Antibody Fv variants against phosphocarrier protein HPr

The target is phosphocarrier protein HPr from Eubacteriales: MVKRKVVVVAKAGLHARPANLLTKEAQHFHSSVEISVGGSLYNAKSLIGILAAGVDCGTEIEVVCDGTDEKEACEAVTNLITGGMGE

The starting Fv, with heavy (HC) and light (LC) chains each numbered sequentially: VH: QVQLQESGPGLVKPSETLSLTCTVSGFSMSYSNLHWVRQAPGKGLEWLGVILSAIIAAYNTPFTSRLTISVDTSKNQFSLKLSSVTAADTAVYYCARMENQYLLHWGQGTLVTVSS VL: EIVLTQSPDFQSVTPKEKVTITCRASQSVGTALHWYQQKPDQSPKLLIKHASTLESGIPSRFSGSGSGTDFTLTINSLEAEDAATYYCQQGFDPLTTFGQGTKLEIK

This is the structural model for those sequences.
């Protein structure tokens, strides 16, 4: 299991297009990919899960990956988030 | 500046449909989770439902058969329809914007009375 | 459904006293527990977010603590303007819920 804290920099937060991009990136990996916000875990492979987290721009979250490709998953998802998710 | 304001009729007859609109400004509805909350006179806050990023609605269980939440992004509005109302539906109705799991921005509320 | 139970339902309090309000969740909500103040004829106002973080503009006499199922709102040295009803709210589940409220009156 690998965990990494990141700040969401996309102006839309994890809503709309950023949520869709994050979900698609997470789905590339065999490992589970979750986002921790306020102590709650949200499935990053689920668009509805990401939208329900309600993460706005500037929020610190924790990416949690667990599985055979957990290091690759965590790095890819973290890089997407710090890179602004197309925004 | 984030603003939300409820509007609609103050009086609704029993068995009819209560219809309210929340007009919003200062934010994108597609970047927001928008809620309806009500408060009966002298009672506590009761969560009714949410529209997630202008895409999908979720409702408090007792209301799933009577409540519809919808959005019109072109008008910066989201709406509540509650069918088959009774006196128990008399309340102040609030719209609110959730930020990071908490309801930071609230409308001023509108009283709806269900009476013959 | 996550049920939030506040205690007490009502408290008559003297200015300058310390006041403690509790909120208990029927299951763990982590730190996704938030506190609101509501004065008569006003919308609720956020006081404490994520169990313990004071919202901007809220006086430092307010504080929050707890995690999991047991949470506390504390008002150190109560002021007359703090007479209001206080609610906890969990944001752990998209189907959010409120506690039943705690009414504070001065005297």
């Amino acid at each position: 299991m690998v965990k990494r804290k990141v700040v969401v920099v996309a102006k839309a937060g994890l809503h709309a297009r950023p949520a869709n991009l994050l979900t698609k990136e997470a789905q590339h990996f065999h490992s589970s990919v979750e986002i921790s916000v306020g102590g709650s875990l949200y499935n990053a492979k689920s668009l509805i899960g990401i939208l329900a987290a309600g993460v706005d721009c500037g929020t610190e979250i924790e990416v949690v990956c667990d599985g055979t490709d957990e290091k690759e998953a965590c790095e890819a998802v973290t890089n997407l988030i710090t890179g602004g998710m197309g925004e | 500046q984030v603003q939300l304001q409820e509007s609609g009729p103050g009086l609704v007859k029993p068995s009819e449909t209560l219809s309210l609109t929340c007009t919003v400004s200062g934010f994108s509805m597609s970047y927001s989770n928008l809620h309806w909350v009500r408060q009966a006179p002298g009672k506590g806050l009761e969560w009714l439902g949410v529209i997630l990023s202008a895409i999908i609605a979720a409702y408090n269980t007792p209301f799933t058969s009577r409540l519809t939440i919808s959005v019109d992004t072109s008008k910066n509005q989201f709406s509540l329809k509650l069918s088959s109302v009774t006196a128990a539906d008399t309340a102040v109705y609030y719209c609110a914007r959730m930020e990071n799991q908490y309801l930071l921005h609230w409308g001023q509320g509108t009283l709806v009375t269900v009476s013959s | 459904e996550i049920v939030l139970t506040q205690s007490p339902d009502f408290q008559s309090v003297t200015p300058k006293e310390k006041v403690t309000i509790t909120c208990r969740a029927s299951q763990s909500v982590g730190t996704a527990l938030h506190w609101y103040q509501q004065k008569p004829d006003q919308s609720p106002k956020l006081l404490i977010k994520h169990a313990s973080t004071l919202e901007s503009g809220i006086p430092s006499r307010f504080s929050g603590s707890g995690s999991g199922t047991d949470f506390t709102l504390t008002i150190n040295s109560l002021e007359a303007e703090d007479a209001a009803t206080y609610y906890c709210q969990q944001g752990f589940d998209p189907l959010t819920t409120f506690g039943q409220g705690t009414k504070l009156e001065i005297k």

All structures and binding outcomes here are computed predictions, not measurements.

Trial 1 applies HC S32->N + HC M98->Q + LC F92->K to the starting design. HC S32 grazes target H15, HC M98 has no consistent partner, and LC F92 rests against target S40. With these mutations, predicted binding goes up, and the variant becomes the incumbent, the best design so far and the base for further mutations. HC Q98 hydrogen-bonds to the backbone of target A52, while the other two positions keep their contacts. The added bond is a plausible cause, but this trial cannot separate the three mutations.

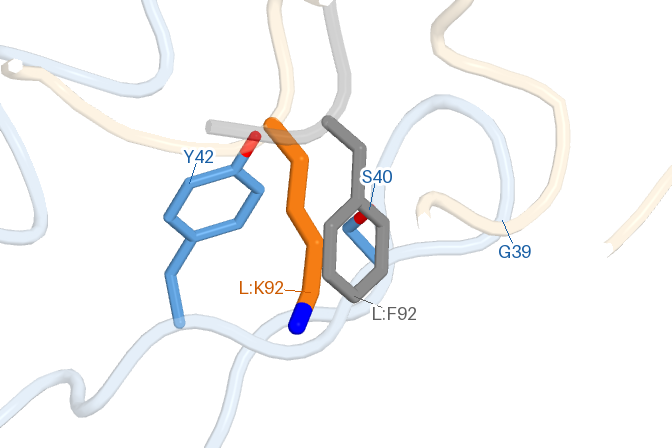
LC F92->K beside target G39, S40 and Y42, with the old side chain gray, the new one orange and target residues blue. Here and below, any dashes link polar atoms that lie close in one sampled model; some don't hold up in repeat predictions, and the text doesn't count them.

Trial 2 is LC G30->Q, at a glycine that only brushes target G39. It yields a binder predicted to grip the target far more firmly than the incumbent, and it is carried forward. LC Q30 lies against target S40 and hydrogen-bonds to the backbone of target L41, while LC T31 gains bonds to target S40. Glutamine probably supplies both the reach and the amide needed to engage this strand.

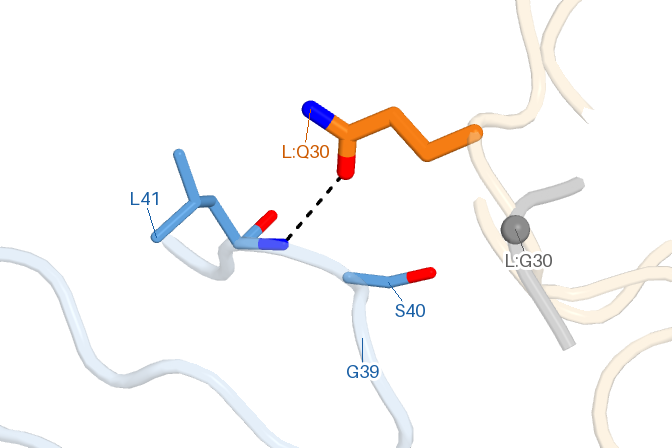
LC G30->Q with target G39, S40 and L41.

Trial 3 is HC L52->V, where the leucine sits against target L51 and A52 in a helix. With this mutation, the complex is expected to form far less readily, so the incumbent stays. No reliable bound arrangement emerges, leaving no new contacts to interpret. The shorter, beta-branched valine may be unable to cover the hydrophobic patch that leucine reaches.

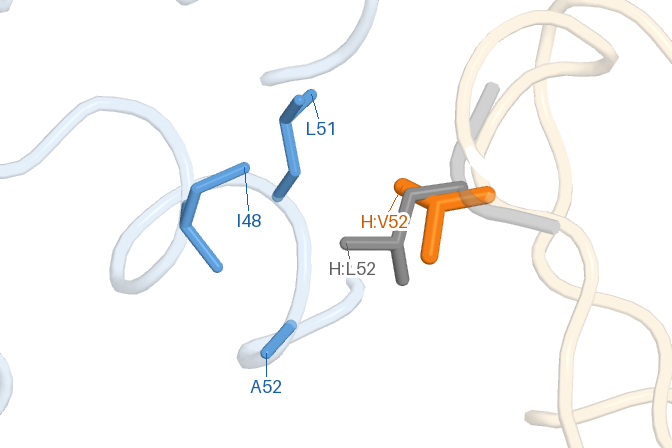
HC L52->V with target I48, L51 and A52.

Trial 4, HC Q98->L, replaces the glutamine bonded to the backbone of target A52. Modelled binding goes down, and glutamine is retained. HC L98 only skims target A52 and G54, and HC L52 loses its packing on target A52. Leucine has no polar side-chain group, so the missing bond probably matters, and a new salt bridge from HC R97 to target D56 does not make up the loss.

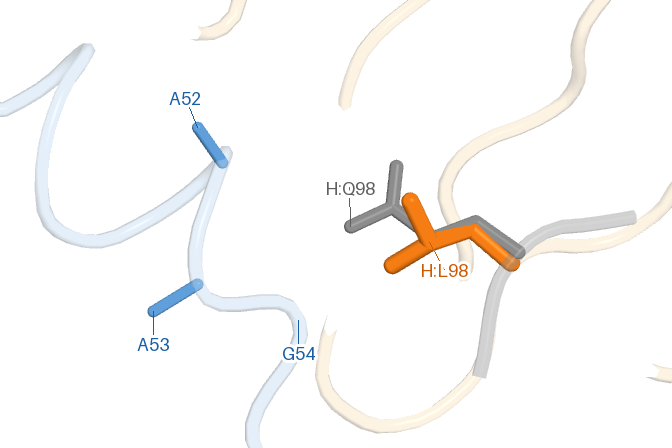
HC Q98->L with target A52, A53 and G54.

Trial 5 combines HC N33->H + HC I56->F + HC Q101->N. HC N33 bonds to the backbone of target L51, HC I56 contacts target I48, and HC Q101 leans on target Y42. The resulting binder is predicted to hold the target far less firmly and is dropped. HC H33 keeps the backbone bond and presses on target H15 and L51, HC F56 shifts to target L51, and HC N101 bonds to target Y42. HC L52, S53 and I55 all lose contacts, suggesting that the larger rings disturb their neighbors, although no mutation can be singled out.

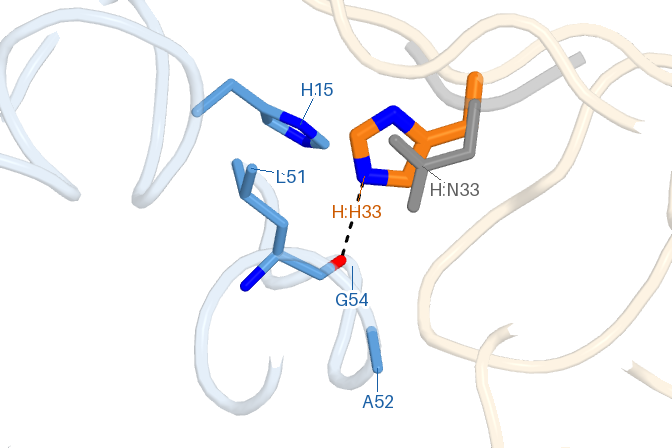
HC N33->H with target H15, L51, A52 and G54.

Trial 6 is LC K92->L, at a lysine that hydrogen-bonds to the backbone of target L41. The complex is expected to form about as readily, and the incumbent keeps lysine. LC L92 gives up the bond and settles against target Y42, so hydrophobic contact may roughly repay the lost polar one.

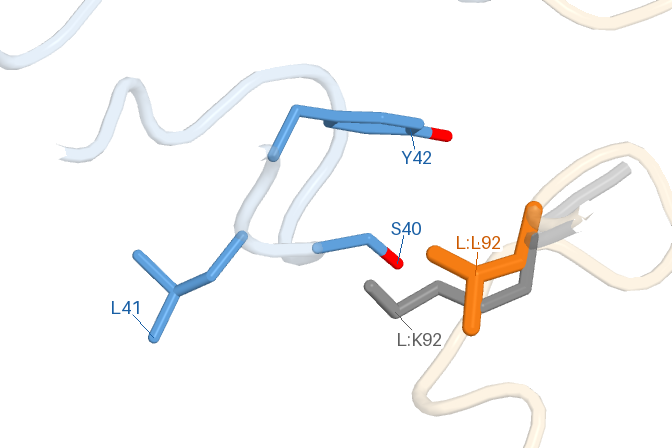
LC K92->L with target S40, L41 and Y42.

Trial 7 combines HC N33->F + HC Q98->M + HC N100->R. The original residues bond to the target backbone at L51, A52 and G54 respectively, HC N100 through its own backbone. Computed binding falls sharply, and none of the mutations is kept. The variant cannot be placed on the target with any certainty. Removing amides while adding bulk so near the target backbone is a possible cause, but each mutation's share is unknown.

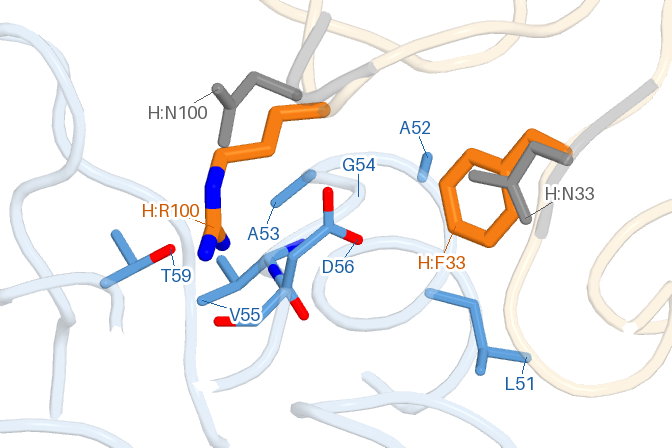
HC N100->R and HC N33->F laid onto the earlier design's pose, with target L51 through D56 and T59.

Trial 8 is HC Y31->W. The tyrosine touches target A12, and its backbone bonds to target H15. This yields a binder predicted to grip about as firmly as the incumbent, which stays. HC W31 preserves both contacts and also reaches target K11, but the extra ring surface seems to add little.

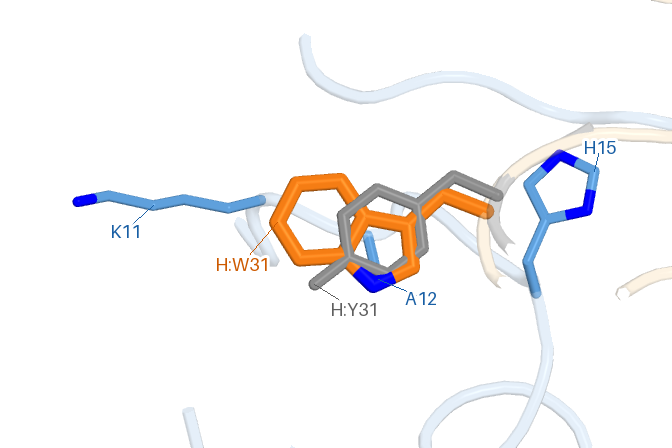
HC Y31->W with target K11, A12 and H15.

Trial 9, HC N33->E, changes only the asparagine bonded to the backbone of target L51. The modelled complex forms far less readily, so asparagine remains. HC E33 bonds to target H15 instead, HC S53 loses its own bond to that histidine, and HC L52 and I55 lose packing on the helix. A charged glutamate cannot donate a hydrogen bond to a backbone carbonyl, and its greater length probably unsettles the surrounding residues.

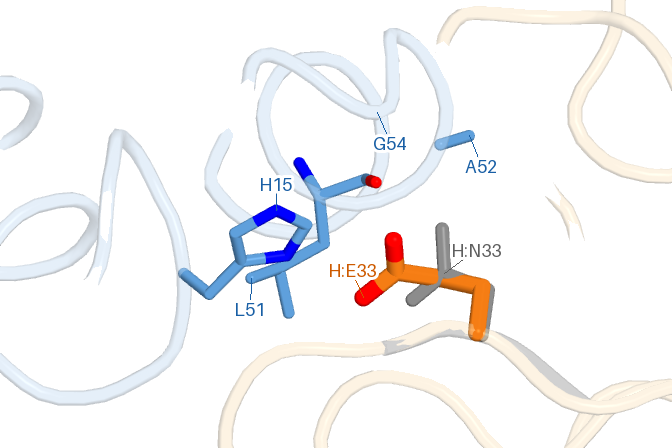
HC N33->E with target H15, L51, A52 and G54.

Trial 10 is LC T31->L. The threonine bonds to the backbone of target G38 and G39, and to target S40 through both its side chain and its backbone. Predicted binding rises, making this variant the incumbent. LC L31 keeps the bond from its backbone to target S40 and lies over target G39. A glycine leaves the target backbone exposed, and covering it may be worth more than hydroxyl bonds that compete with water.

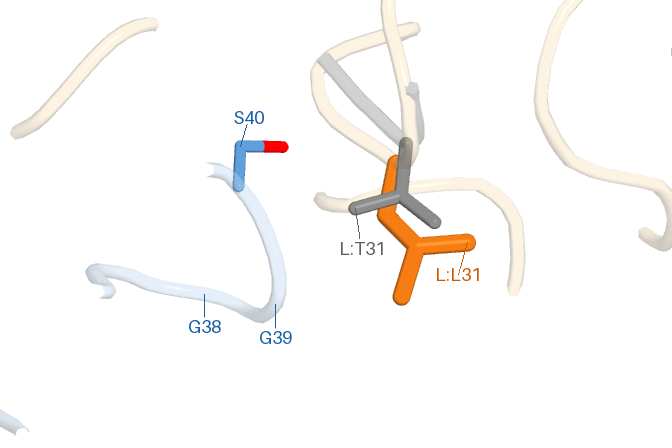
LC T31->L with target G38, G39 and S40.

Trial 11, HC N32->S, restores the starting residue where asparagine makes only glancing contact with target H15. The binder is expected to hold on about as firmly, and the incumbent is unchanged. Serine's contact is just as marginal, which suggests that the gain in trial 1 comes from one or both of the other mutations.

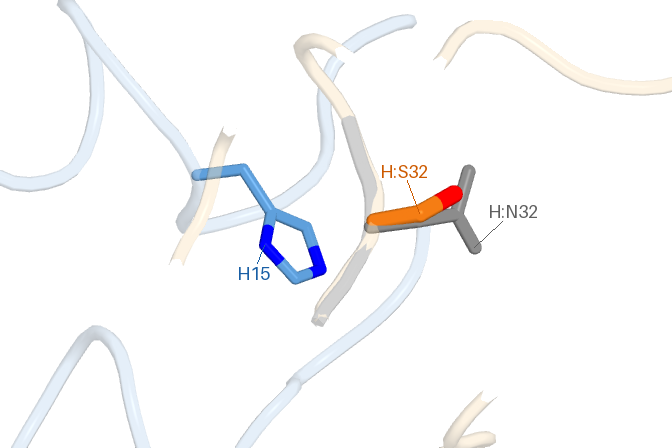
HC N32->S with target H15.

Trial 12 pairs HC S30->F + LC G91->W. HC S30 brushes target H15 and A16, and the backbone of LC G91 bonds to target Y42. With this pair, the complex is predicted to form less readily, and neither is kept. HC F30 remains peripheral, while LC W91 keeps its bond and adds one to the backbone of target A52. However, HC N100 loses its bond to target G54, and HC Q101 and LC K92 no longer lean on target Y42. Crowding by tryptophan could explain this, though it is not tested alone.

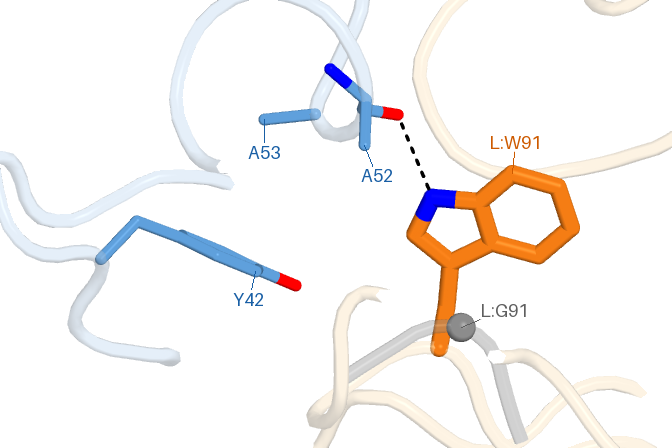
LC G91->W with target Y42, A52 and A53.

Trial 13 is HC E99->K, at a glutamate close to the likewise negative target D56. Computed binding stays about level, and so the incumbent stands. HC K99 removes the like-charge pairing but only skirts target G54 and D56, forming no salt bridge. The repulsion may cost little to begin with, perhaps because water screens it.

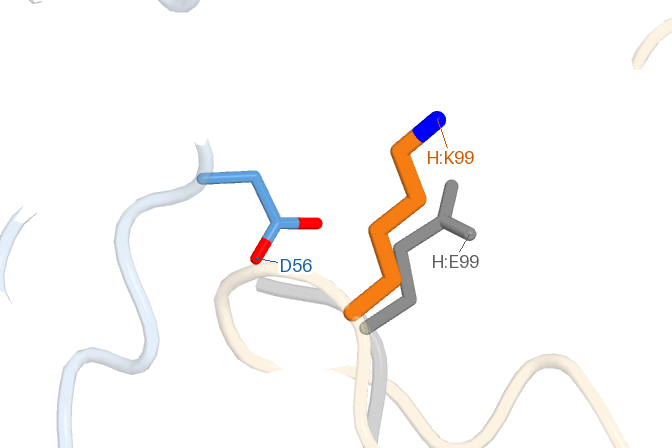
HC E99->K with target D56.

Trial 14 is LC K92->H. In the current incumbent, the lysine bonds to the backbone of target L41 and also lies along target Y42. The mutation yields a binder with a weaker predicted grip, so lysine stays. LC H92 retains only a faint touch on target Y42. The position seems to need either the bond or real packing, as leucine provides, and histidine offers neither.

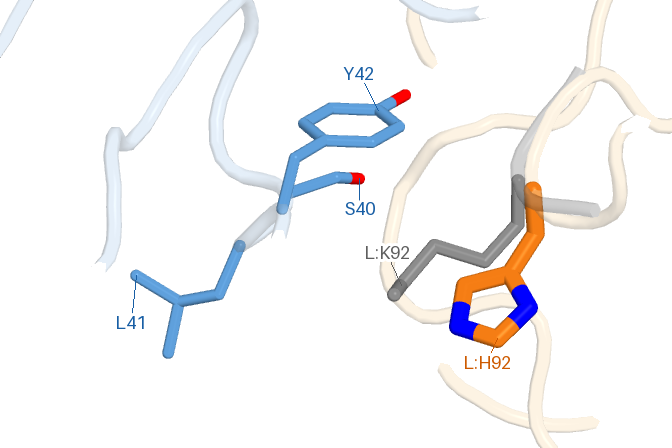
LC K92->H with target S40, L41 and Y42.

Trial 15 pairs HC Y31->D + HC Q101->N. HC Y31 covers target K11 and A12 and bonds through its backbone to target H15. HC Q101 contacts target Y42 and A53 and bonds to the latter's backbone. The complex is expected to form less readily, and the pair is dropped. HC D31 loses only target K11, while HC N101 trades its contacts for a bond to target Y42. Shorter side chains probably bury less surface, but either mutation could be responsible.

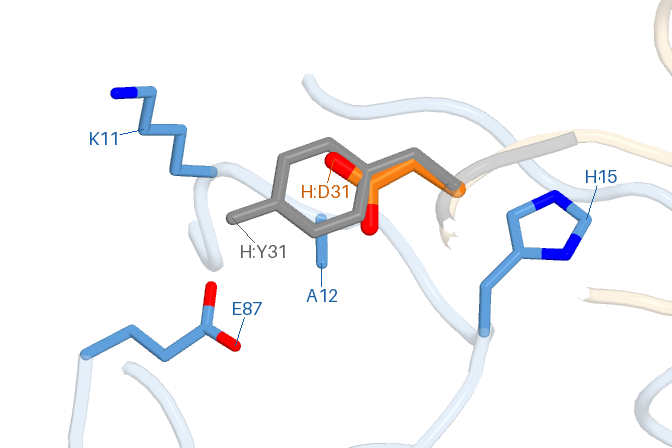
HC Y31->D with target K11, A12, H15 and E87.

Trial 16 is LC A32->Q, at an alanine whose backbone bonds to target S40. Modelled binding drops steeply, and alanine is retained. LC Q32 bonds to target Y42 and the backbone of target V37 and G38, and rests on target S40. Yet the backbone bonds from LC positions 31 and 32 to target S40 disappear, as does the packing of HC Q101 and LC K92 on target Y42. The longer side chain appears to win its contacts by displacing more useful ones.

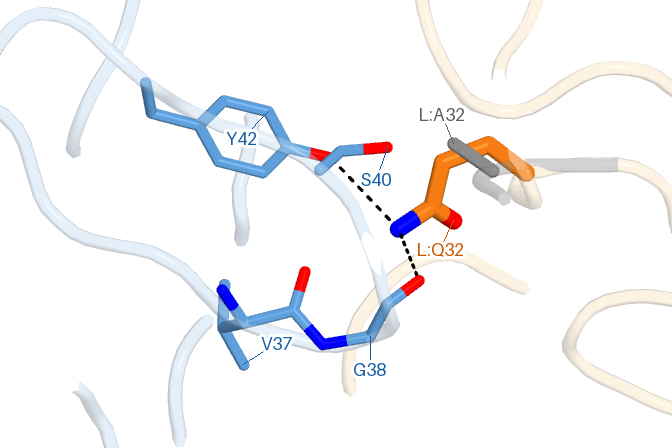
LC A32->Q with target V37, G38, S40 and Y42.

Trial 17, LC Q30->G, removes the side chain that meets target S40 and bonds to the backbone of target L41. The resulting binder is predicted to grip far less firmly, so glutamine stays. LC G30 scarcely reaches target G39 and S40, and HC N100 and Q101 lose contacts too. Together with trial 2, this suggests that LC Q30 helps seat the whole Fv.

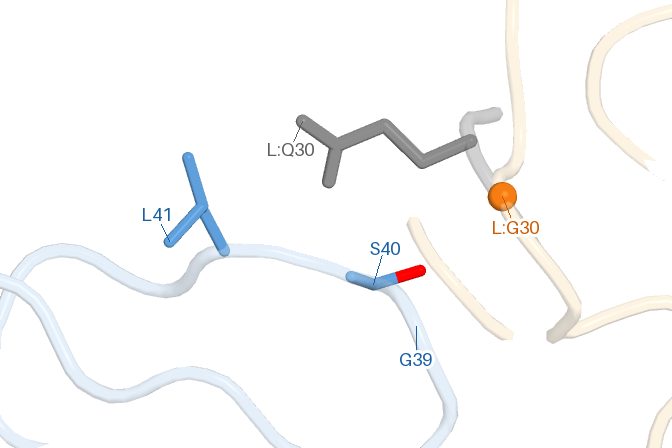
LC Q30->G with target G39, S40 and L41.

Trial 18 pairs HC S53->Y + HC A58->L. HC S53 hydrogen-bonds to target H15, and HC A58 makes no lasting contact. With both mutations, the complex is predicted to form more readily, and the variant becomes the incumbent. HC Y53 lies against target H15 and L51, HC L58 reaches target I48, and HC I55 gains contact with target A16. HC Y31 also exchanges its bond to target H15 for packing. Broader nonpolar coverage probably outweighs the lost bonds, though the credit cannot be divided between the mutations.

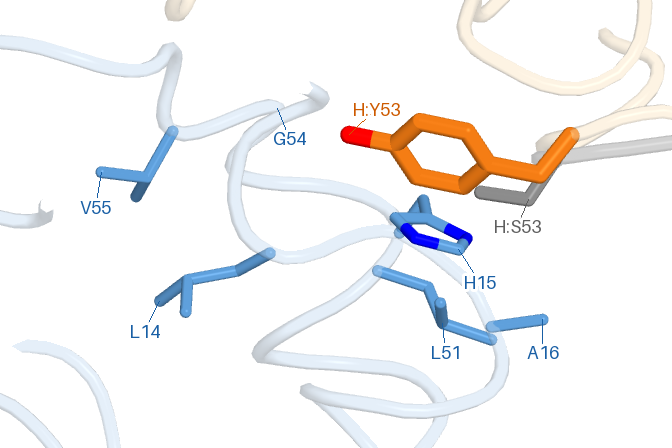
HC S53->Y with target L14, H15, A16, L51, G54 and V55.

The best design overall is that of trial 18, predicted to bind far better than the start. It carries HC S32->N + HC S53->Y + HC A58->L + HC M98->Q + LC G30->Q + LC T31->L + LC F92->K.

Its sequence is: VH: QVQLQESGPGLVKPSETLSLTCTVSGFSMSYNNLHWVRQAPGKGLEWLGVILYAIIALYNTPFTSRLTISVDTSKNQFSLKLSSVTAADTAVYYCARQENQYLLHWGQGTLVTVSS VL: EIVLTQSPDFQSVTPKEKVTITCRASQSVQLALHWYQQKPDQSPKLLIKHASTLESGIPSRFSGSGSGTDFTLTINSLEAEDAATYYCQQGKDPLTTFGQGTKLEIK

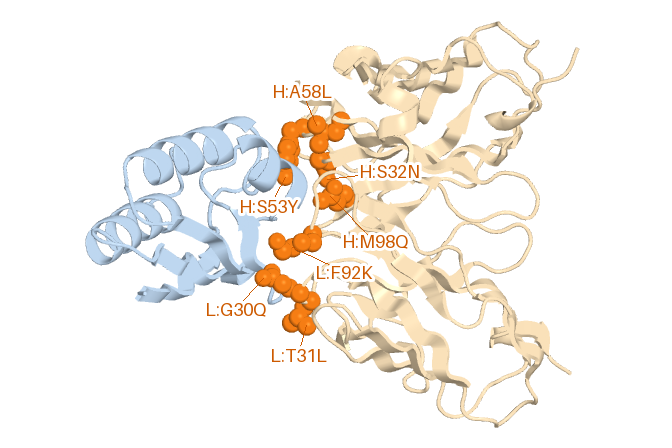
The final complex, with the target pale blue, the binder pale orange and side chains that differ from the start as orange spheres.

Against this target, the predictions favor amide side chains that reach exposed backbone: LC Q30 to target L41, HC N33 to target L51, and HC Q98 to target A52. They also favor nonpolar coverage of target I48, L51, A52 and nearby H15, with leucine at HC 52 and, supported only as a pair, tyrosine at HC 53 and leucine at HC 58. Over target G39, leucine is preferred to threonine at LC 31.

There is some latitude elsewhere. LC 92 accepts lysine or leucine, HC 31 tyrosine or tryptophan, HC 32 serine or asparagine, and HC 99 glutamate or lysine. Keeping HC N100, HC Q101 and LC G91 is the cautious choice, since their replacements fare worse but appear only in combinations.

The predictions argue against shortening HC L52, replacing the key amides, placing histidine at LC 92, or enlarging LC A32 to glutamine. They do not reward a new hydrogen bond for its own sake, so each added contact has to be weighed against what the neighboring residues lose.